Q: What is the target, and where does the binder sit?

A: The target is an N-acetyltransferase domain-containing protein from the Terrabacteria group. The binder, a nanobody, is modelled against a site formed by helices, strands and loops. All structures and binding effects here are computed from modelled interfaces, not measured.

Q: What are the starting sequences?

A: Both are numbered sequentially, without an antibody numbering scheme.

Target: MSQAPPIRVEVDGSRQHLEDAARIWAEATAVRDRESEIAPLALSREVIRAALDASPRSLLLVALDESECALGFVAAVPRPASGGDAKPVELTHVGVDPAVWGGGVGSTLLRSTADALRAEGFSRAFLEVYEDNERAVGLYERLGWRPTGAVHPHPRSGRALRDFTLEL

Starting binder: QVQLQESGGGLVQAGGSLRLSCKASGIIVSDYIMTWYRQAPGKERELVALIYGELISSTVDSVKGRFTISRDNVQNTVYLEMNNLKPEDTAVYYCNAWLFGSPDSYWGQGTQVTVSS

Predicted complex (target, then binder):
């Protein structure tokens, strides 16, 4: 096939895809970290739910295929206002089903997320990514994300996590 | 070597308050998902509260509005503030540290909370 099927991204206000988000996150992190087992799904779901419950302005966005199957998600959590940012927001979780990596789902998801965050009145978005994840870093830069200069080690792997930001 | 040490449990009358502490060594609590669980006699351990990163904290519905989780990164300690305690809150309370994405976690030894009517 020369072109992937259309992907639809929506704000999941009812959280009907929370279990899918937990599964995608657990599977994607296991592949990323080369683990033979995935993280506990129940705890993964509770962490994502806690992010969504952190504020009434938190958002869950889901990328869906034509069959309404979840392909990826973003959990976005408002940050406290500070400095010149009246309404900053953090993408605390960004996950794409490993089965569809490289198919444009991540780009579509992030672009639609930025649009949804603008519609909600957020002024600036933040995220962390492994510095050595060249594909993800390249994608973020192409979509207008810029490094903030902050870097910190991942607690388990020691790999550098770099902070990125996007003006909305 | 990772160690989690709970303290602050005890006997309290219904309507009273307690503050549990979980002091950690061998990890930095701000890098982990820190969780309080509780286990009443004859029951399964159940999640009570979690704190993760700088933005995320949560309590389960049965304690919402009564319990608050917080973290002191300087003291490397997590707290559970428990207000308006009820006999149903009687349990051993456990601190847990989970590195997101890991199949494994660390547990404390627990602290008893007993709420008398």
């Amino acid at each position: 096939m020369s072109q992937a099927p259309p992907i639809r991204v929506e704000v999941d206000g009812s959280r009907q895809h929370l279990e899918d988000a937990a599964r995608i996150w657990a599977e994607a992190t296991a592949v990323r970290d080369r683990e033979s087992e995935i993280a506990p799904l129940a705890l993964s779901r509770e962490v994502i739910r806690a992010a969504l419950d952190a504020s009434p302005r938190s958002l869950l966005l889901v990328a869906l295929d034509e069959s309404e199957c979840a392909l990826g998600f973003v959990a976005a959590v408002p940050r406290p206002a500070s400095g010149g940012d009246a309404k900053p927001v953090e993408l605390t979780h960004v996950g794409v089903d490993p089965a569809v990596w490289g198919g444009g789902v991540g780009s579509t998801l992030l672009r639609s997320t930025a649009d949804a965050l603008r519609a909600e009145g957020f002024s600036r978005a933040f995220l962390e990514v492994y510095e050595d994840n060249e594909r993800a870093v390249g994608l973020y830069e192409r979509l207008g994300w810029r490094p903030t200069g902050a870097v910190h080690p991942h607690p388990r792997s020691g790999r550098a996590l770099r902070d990125f930001t996007l003006e909305l | 070597q990772v160690q989690l040490q709970e303290s602050g449990g005890g006997l309290v009358q219904a309507g009273g308050s307690l503050r549990l502490s979980c002091k950690a060594s061998g990890i930095i609590v701000s890098d982990y998902i820190m969780t309080w669980y509780r286990q009443a006699p004859g029951k399964e351990r159940e999640l009570v509260a979690l704190i993760y990163g700088e933005l995320i904290s949560s309590t389960v519905d049965s304690v919402k509005g009564r319990f608050t989780i917080s973290r002191d990164n300087v003291q490397n300690t997590v707290y559970l503030e428990m207000n308006n305690l009820k006999p149903e809150d009687t349990a051993v309370y456990y601190c847990n540290a989970w590195l997101f994405g890991s199949p494994d976690s660390y547990w404390g030894q627990g602290t008893q909370v007993t709420v008398s009517s």

Each variant is made from, and compared with, the best design so far, called the parent sequence.

Q: With L50E and S102T, would the binder hold the target more firmly?

A: No, it is predicted to hold far less firmly. The binder's Leu50, in CDR2, rests on the target's Glu46, Val47 and Ala50, while Ser102 in CDR3 only grazes the target. The variant has no reliable pose, but a carboxylate plausibly suits neither that nonpolar patch nor the nearby Glu46.

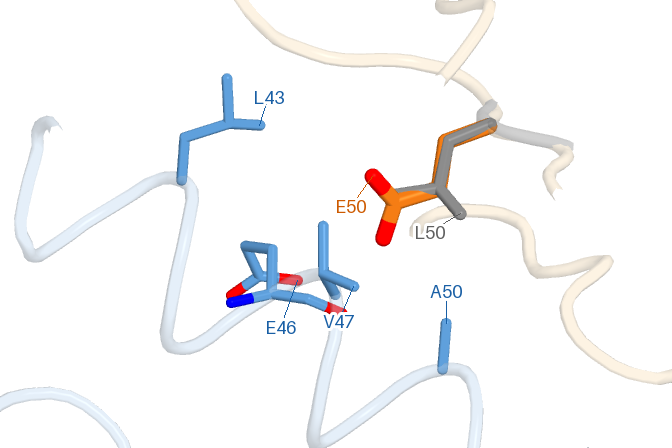
L50E on the parent's pose near target Glu46, Val47 and Ala50, with the old side chain gray, the new one orange and target residues blue. Throughout, dashed lines are the polar contacts of just the one model drawn; the text goes by what most predictions agree on, which may be fewer bonds.

Q: How does L50Q with S58P compare with the parent sequence?

A: Its predicted affinity falls far short. The binder's Leu50 and Ser58, both in CDR2, share the target's Ala50, and the variant finds no dependable placement. Glutamine adds polarity and proline constrains the backbone, so either could be responsible.

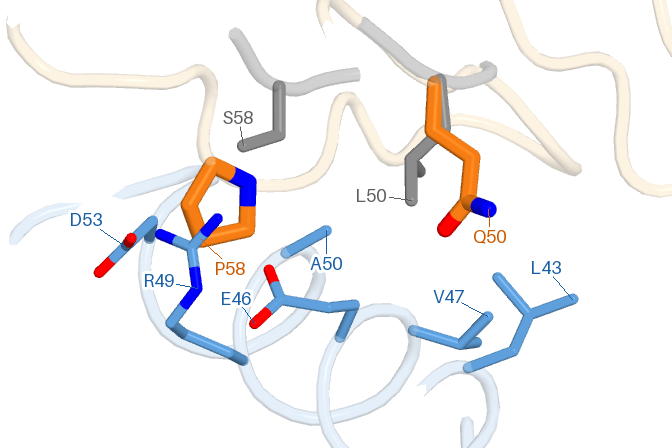
L50Q and S58P on the parent's pose near target Glu46, Val47, Arg49 and Ala50.

Q: Do D31Q and L99V weaken or strengthen the association?

A: Neither, by prediction, so the parent stays. In CDR1, Gln31 lies against the target's Pro155 as Asp31 does. In CDR3, Val99 keeps leucine's contact with target Arg156 and trades Pro155 for His154. This target loop seems to accept either pair.

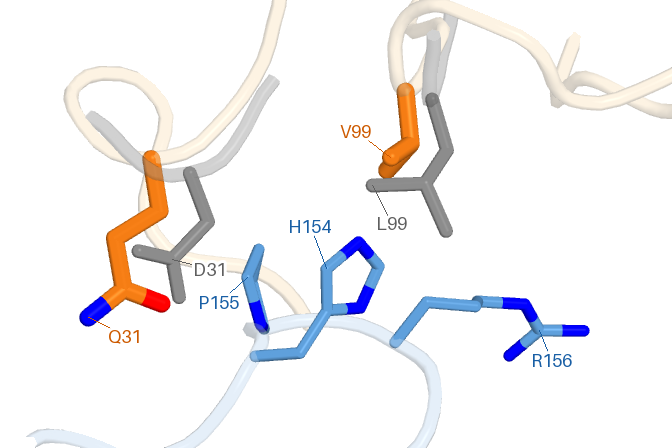
L99V and D31Q beside target His154, Pro155 and Arg156.

Q: Does the variant with I33L and L55A retain less affinity?

A: Yes, it is expected to retain less. In the parent, CDR1's Ile33 meets the target's Val47, and CDR2's Leu55 meets Val77. One edit reshapes a nonpolar side chain and the other shortens one, but with the new pose uncertain, the cause is unresolved.

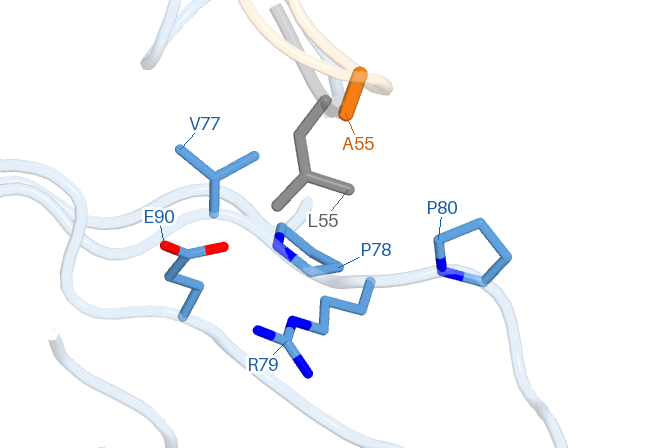
L55A near target Val77, Pro78 and Pro80.

Q: Does S58P with F100A outperform the parent sequence?

A: No, its predicted binding is far poorer, and no trustworthy pose emerges. The binder's Phe100, in CDR3, sits against target Trp25, Val47 and His93, a span alanine cannot cover. Losing the ring is a likely cost, though Pro58 may contribute again.

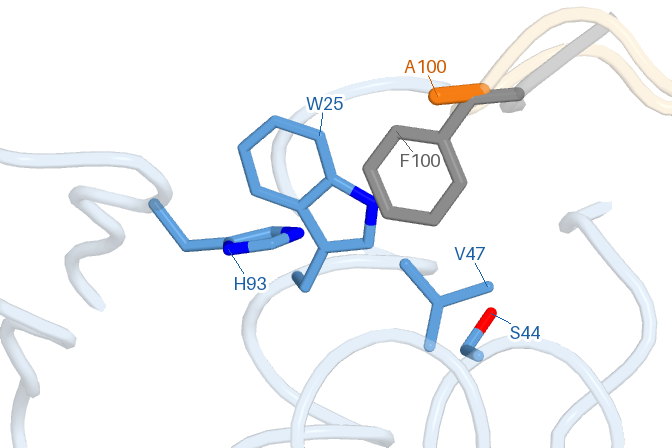
F100A among target Trp25, Ser44, Val47 and His93.

Q: Is the combination of L50W, S57N and G101I neutral for binding?

A: No, it is predicted to be highly detrimental. The binder's Ser57 only brushes target Ala50, and Gly101 brushes Thr29 and Ala39. All three edits add bulk, and tryptophan may crowd the helix that Leu50 rests on, but there is no settled pose to show this.

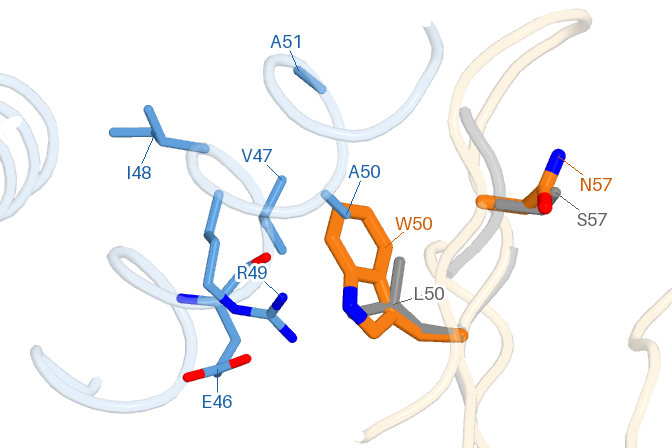
L50W and S57N on the parent's pose near target Glu46, Val47 and Ala50.

Q: Would L50V and P103F give a firmer hold?

A: No, the computed hold is weaker. Val50 hardly reaches the target's Glu46, Val47 and Ala50, and the binder's Tyr52 loses Val47. In CDR3, Phe103 presses on target Glu37, which proline only skims, apparently without making up the loss. Valine may simply be too short.

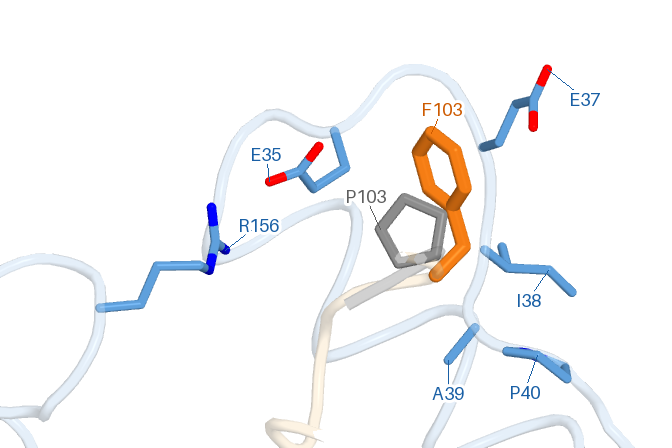
P103F near target Glu35, Glu37, Pro40 and Arg156.

Q: How does the variant with L55G, I56Y and D104E compare?

A: It far outperforms the parent in predicted affinity and becomes the new parent sequence. In CDR2, Gly55 gives up target Val77, while Tyr56 keeps isoleucine's Ala50 and Ala51 contacts and adds Ala54 and Val77. In CDR3, Glu104 forms a salt bridge with target Arg156, where the shorter aspartate has no steady partner.

The pose also shifts. The binder's Tyr52 gains a hydrogen bond to the Val47 backbone and Ser58 gains one to Glu46, while Phe100 leaves His93. A broad ring plausibly suits the small nonpolar residues around position 56, but no single edit can take the credit.

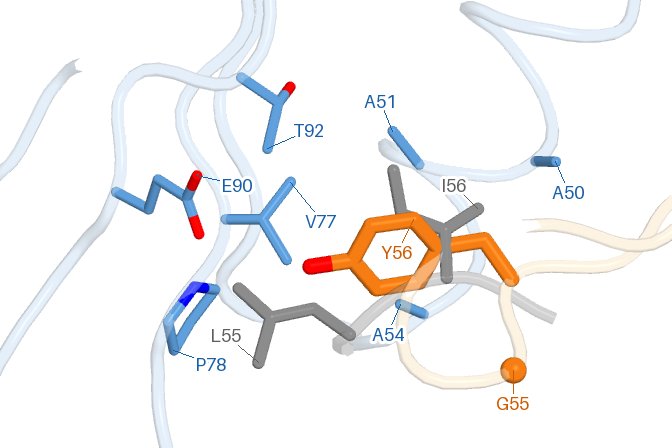
I56Y and L55G near target Ala50, Ala51, Ala54 and Val77.

Q: Do T35V and Y56W weaken or strengthen the association?

A: They strengthen it in the prediction, and both carry forward. In CDR1, Val35 only grazes target Leu43, as threonine does. Trp56 keeps tyrosine's contacts and reaches Thr92 too. Wider coverage is a reasonable explanation, though removing the hydroxyl near Leu43 could also help.

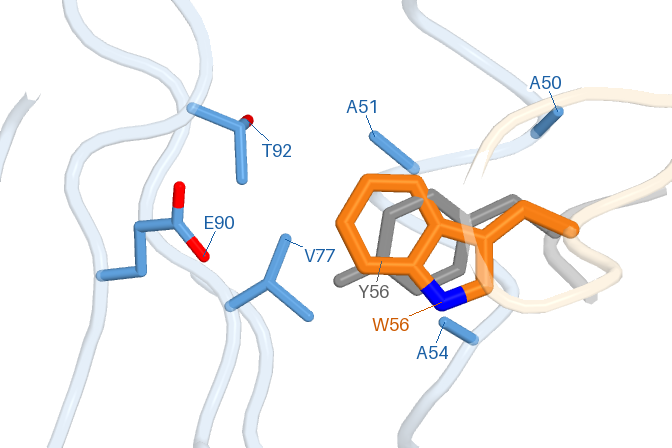
Y56W against target Ala50, Ala51, Ala54, Val77 and Thr92.

Q: Does Y52S with S57D retain less affinity than this parent sequence?

A: Yes, less is predicted. The binder's Tyr52 both leans on target Val47 and hydrogen-bonds to its backbone, and the short serine does neither. Asp57 stays peripheral, while Ser58 loses packing against Glu46 and Ala50. A few new contacts elsewhere do not appear to compensate.

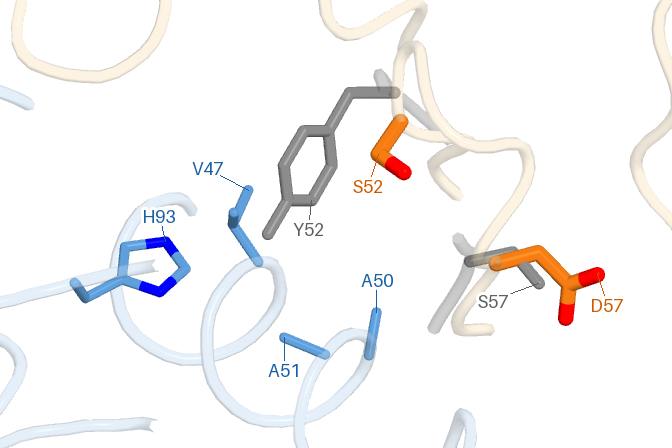
Y52S and S57D near target Val47, Ala50 and Ala51.

Q: Does L50Y with L99K outperform the parent?

A: No, it is predicted to underperform by a wide margin, with no reliable pose. Tyrosine may be too bulky where the binder's Leu50 meets target Glu46 and Val47. Lysine also brings positive charge where Leu99 lies along His154, Pro155 and Arg156, so either edit could hurt.

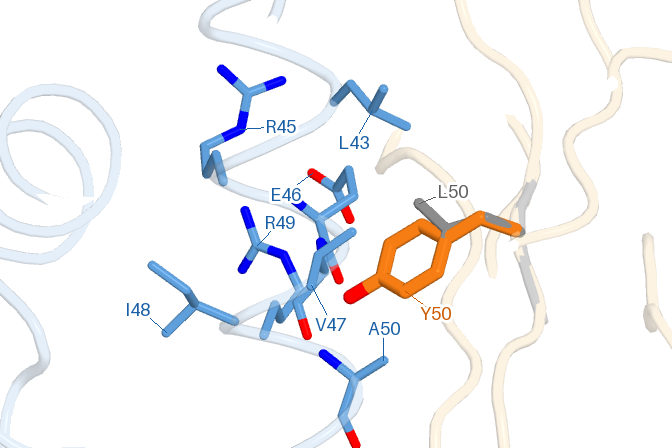
L50Y on the parent's pose near target Leu43, Glu46, Val47 and Ala50.

Q: Are S57G and S58N neutral together?

A: No, they lower the predicted affinity. Asn58 keeps serine's hydrogen bond to target Glu46 and adds one to Arg49, but loses packing against Glu46. Gly57 drops a faint contact with Ala50, and the binder's Lys64 comes near the like-charged Arg49. Repulsion or a looser backbone may outweigh the extra bond.

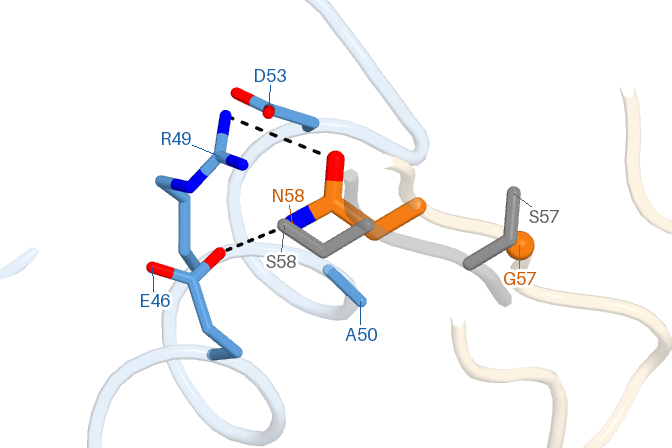
S58N and S57G near target Glu46, Arg49 and Ala50.

Q: With S58W and L99T, would the binder hold more firmly?

A: No, about as firmly by prediction, so the parent stays. Trp58 still hydrogen-bonds to and rests on target Glu46 but loses Ala50. Thr99 keeps His154 and loses Pro155 and Arg156. Gains elsewhere, including the binder's Tyr32 on Pro155 and Trp98 on Trp25, may balance this.

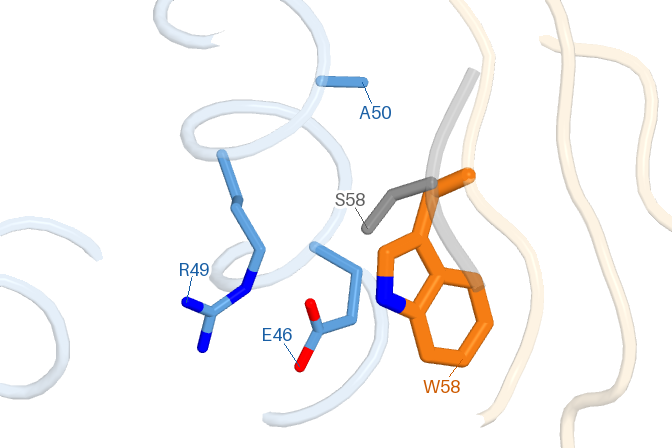
S58W beside target Glu46, Arg49 and Ala50.

Q: How does Y32E with V35Y compare with the parent sequence?

A: It falls far short in predicted affinity and has no convincing pose. These CDR1 positions have only slight contact with the target, Tyr32 at Arg156 and Val35 at Leu43, so the contacts do not explain the drop. Tyrosine at 35 might crowd its neighbours.

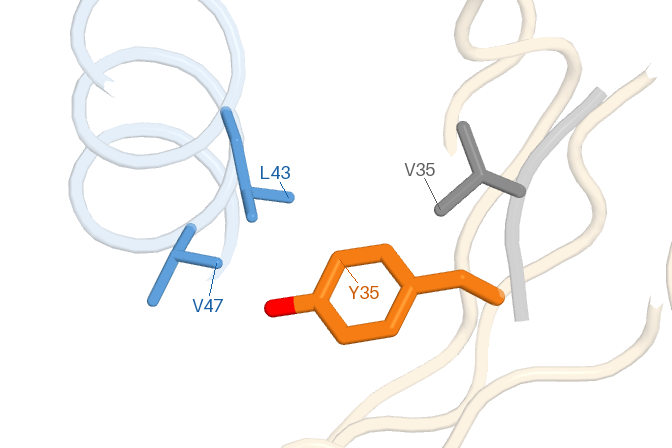
V35Y near target Leu43 and Val47.

Q: Do F100Y and G101E weaken or strengthen the association?

A: They are predicted to strengthen it, giving a new parent sequence. Tyr100 keeps phenylalanine's contact with target Trp25 and its backbone hydrogen bond to His154, adding packing on Ala39 and a hydrogen bond to Ser44. Where Gly101 makes only glancing contact, Glu101 lies against and hydrogen-bonds to target Tyr130 and His154. Together these gains seem to outweigh its closeness to the like-charged Asp33.

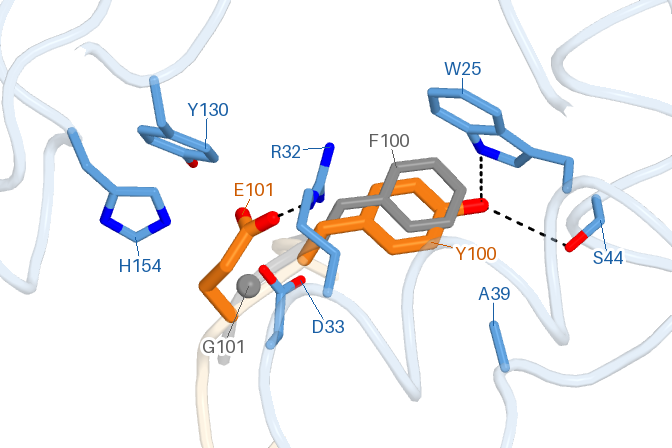
F100Y and G101E among target Trp25, Asp33, Ala39, Ser44, Tyr130 and His154.

Q: Does S57V with E101R retain less affinity?

A: Yes, the computed affinity is lower. Val57, like serine, only skims target Ala50. Arg101 still touches Tyr130 but loses both of glutamate's hydrogen bonds and sits near the like-charged target Arg32. The binder's Tyr100 also loses Ala39 and Ser44. Reversing the charge appears to swap one repulsion for another while breaking up the polar network.

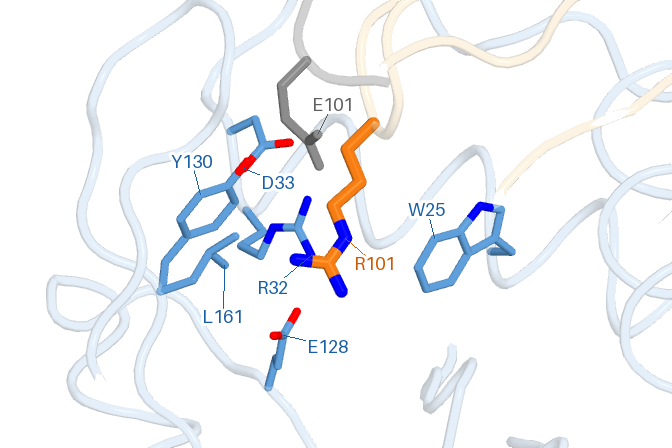
E101R, with the parent laid onto the new pose, near target Arg32, Asp33 and Tyr130.

Q: Which design is best overall?

A: The one carrying T35V, L55G, I56W, F100Y, G101E and D104E. Its modelled interface is confident and its predicted binding is far better than the starting binder's. In this model, target Arg156 hydrogen-bonds to the binder's Tyr106, and the Glu104 salt bridge is no longer seen.

Final binder: QVQLQESGGGLVQAGGSLRLSCKASGIIVSDYIMVWYRQAPGKERELVALIYGEGWSSTVDSVKGRFTISRDNVQNTVYLEMNNLKPEDTAVYYCNAWLYESPESYWGQGTQVTVSS

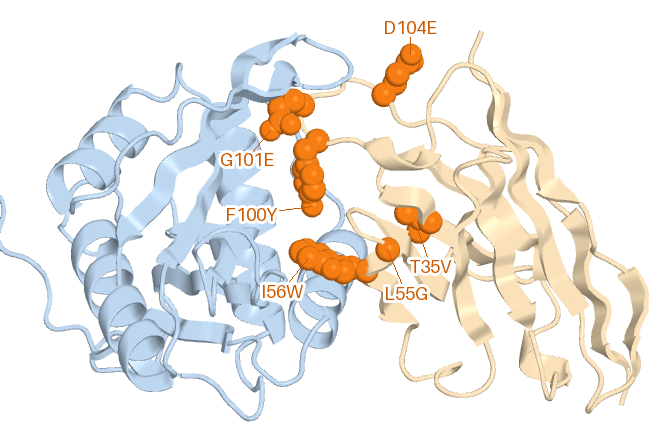
The final complex, with the target pale blue, the binder pale orange and side chains that differ from the start as orange spheres.

Q: What does this target want from a binder?

A: Since every variant combines edits, the preferences at single positions are inferences. Along the target helix bearing Glu46, Val47 and Ala50, the predictions favor leucine at binder position 50, tyrosine at 52 and a hydrogen bond to Glu46 from 58. They favor a large aromatic at 56, spanning the helix's alanines and reaching Val77 and Thr92.

In CDR3, Trp98 covers the target's Ala39, Pro40 and Leu43. The predictions favor an aromatic at 100 against Trp25, with tyrosine also bonding to Ser44, and glutamate at 101 for Tyr130 and His154. Position 99 appears to tolerate leucine, valine or threonine.

They disfavor variants with polar, shorter or aromatic replacements for Leu50, proline at 58, small residues at 52 or 100, tyrosine at 35, or positive charge at 99 or 101.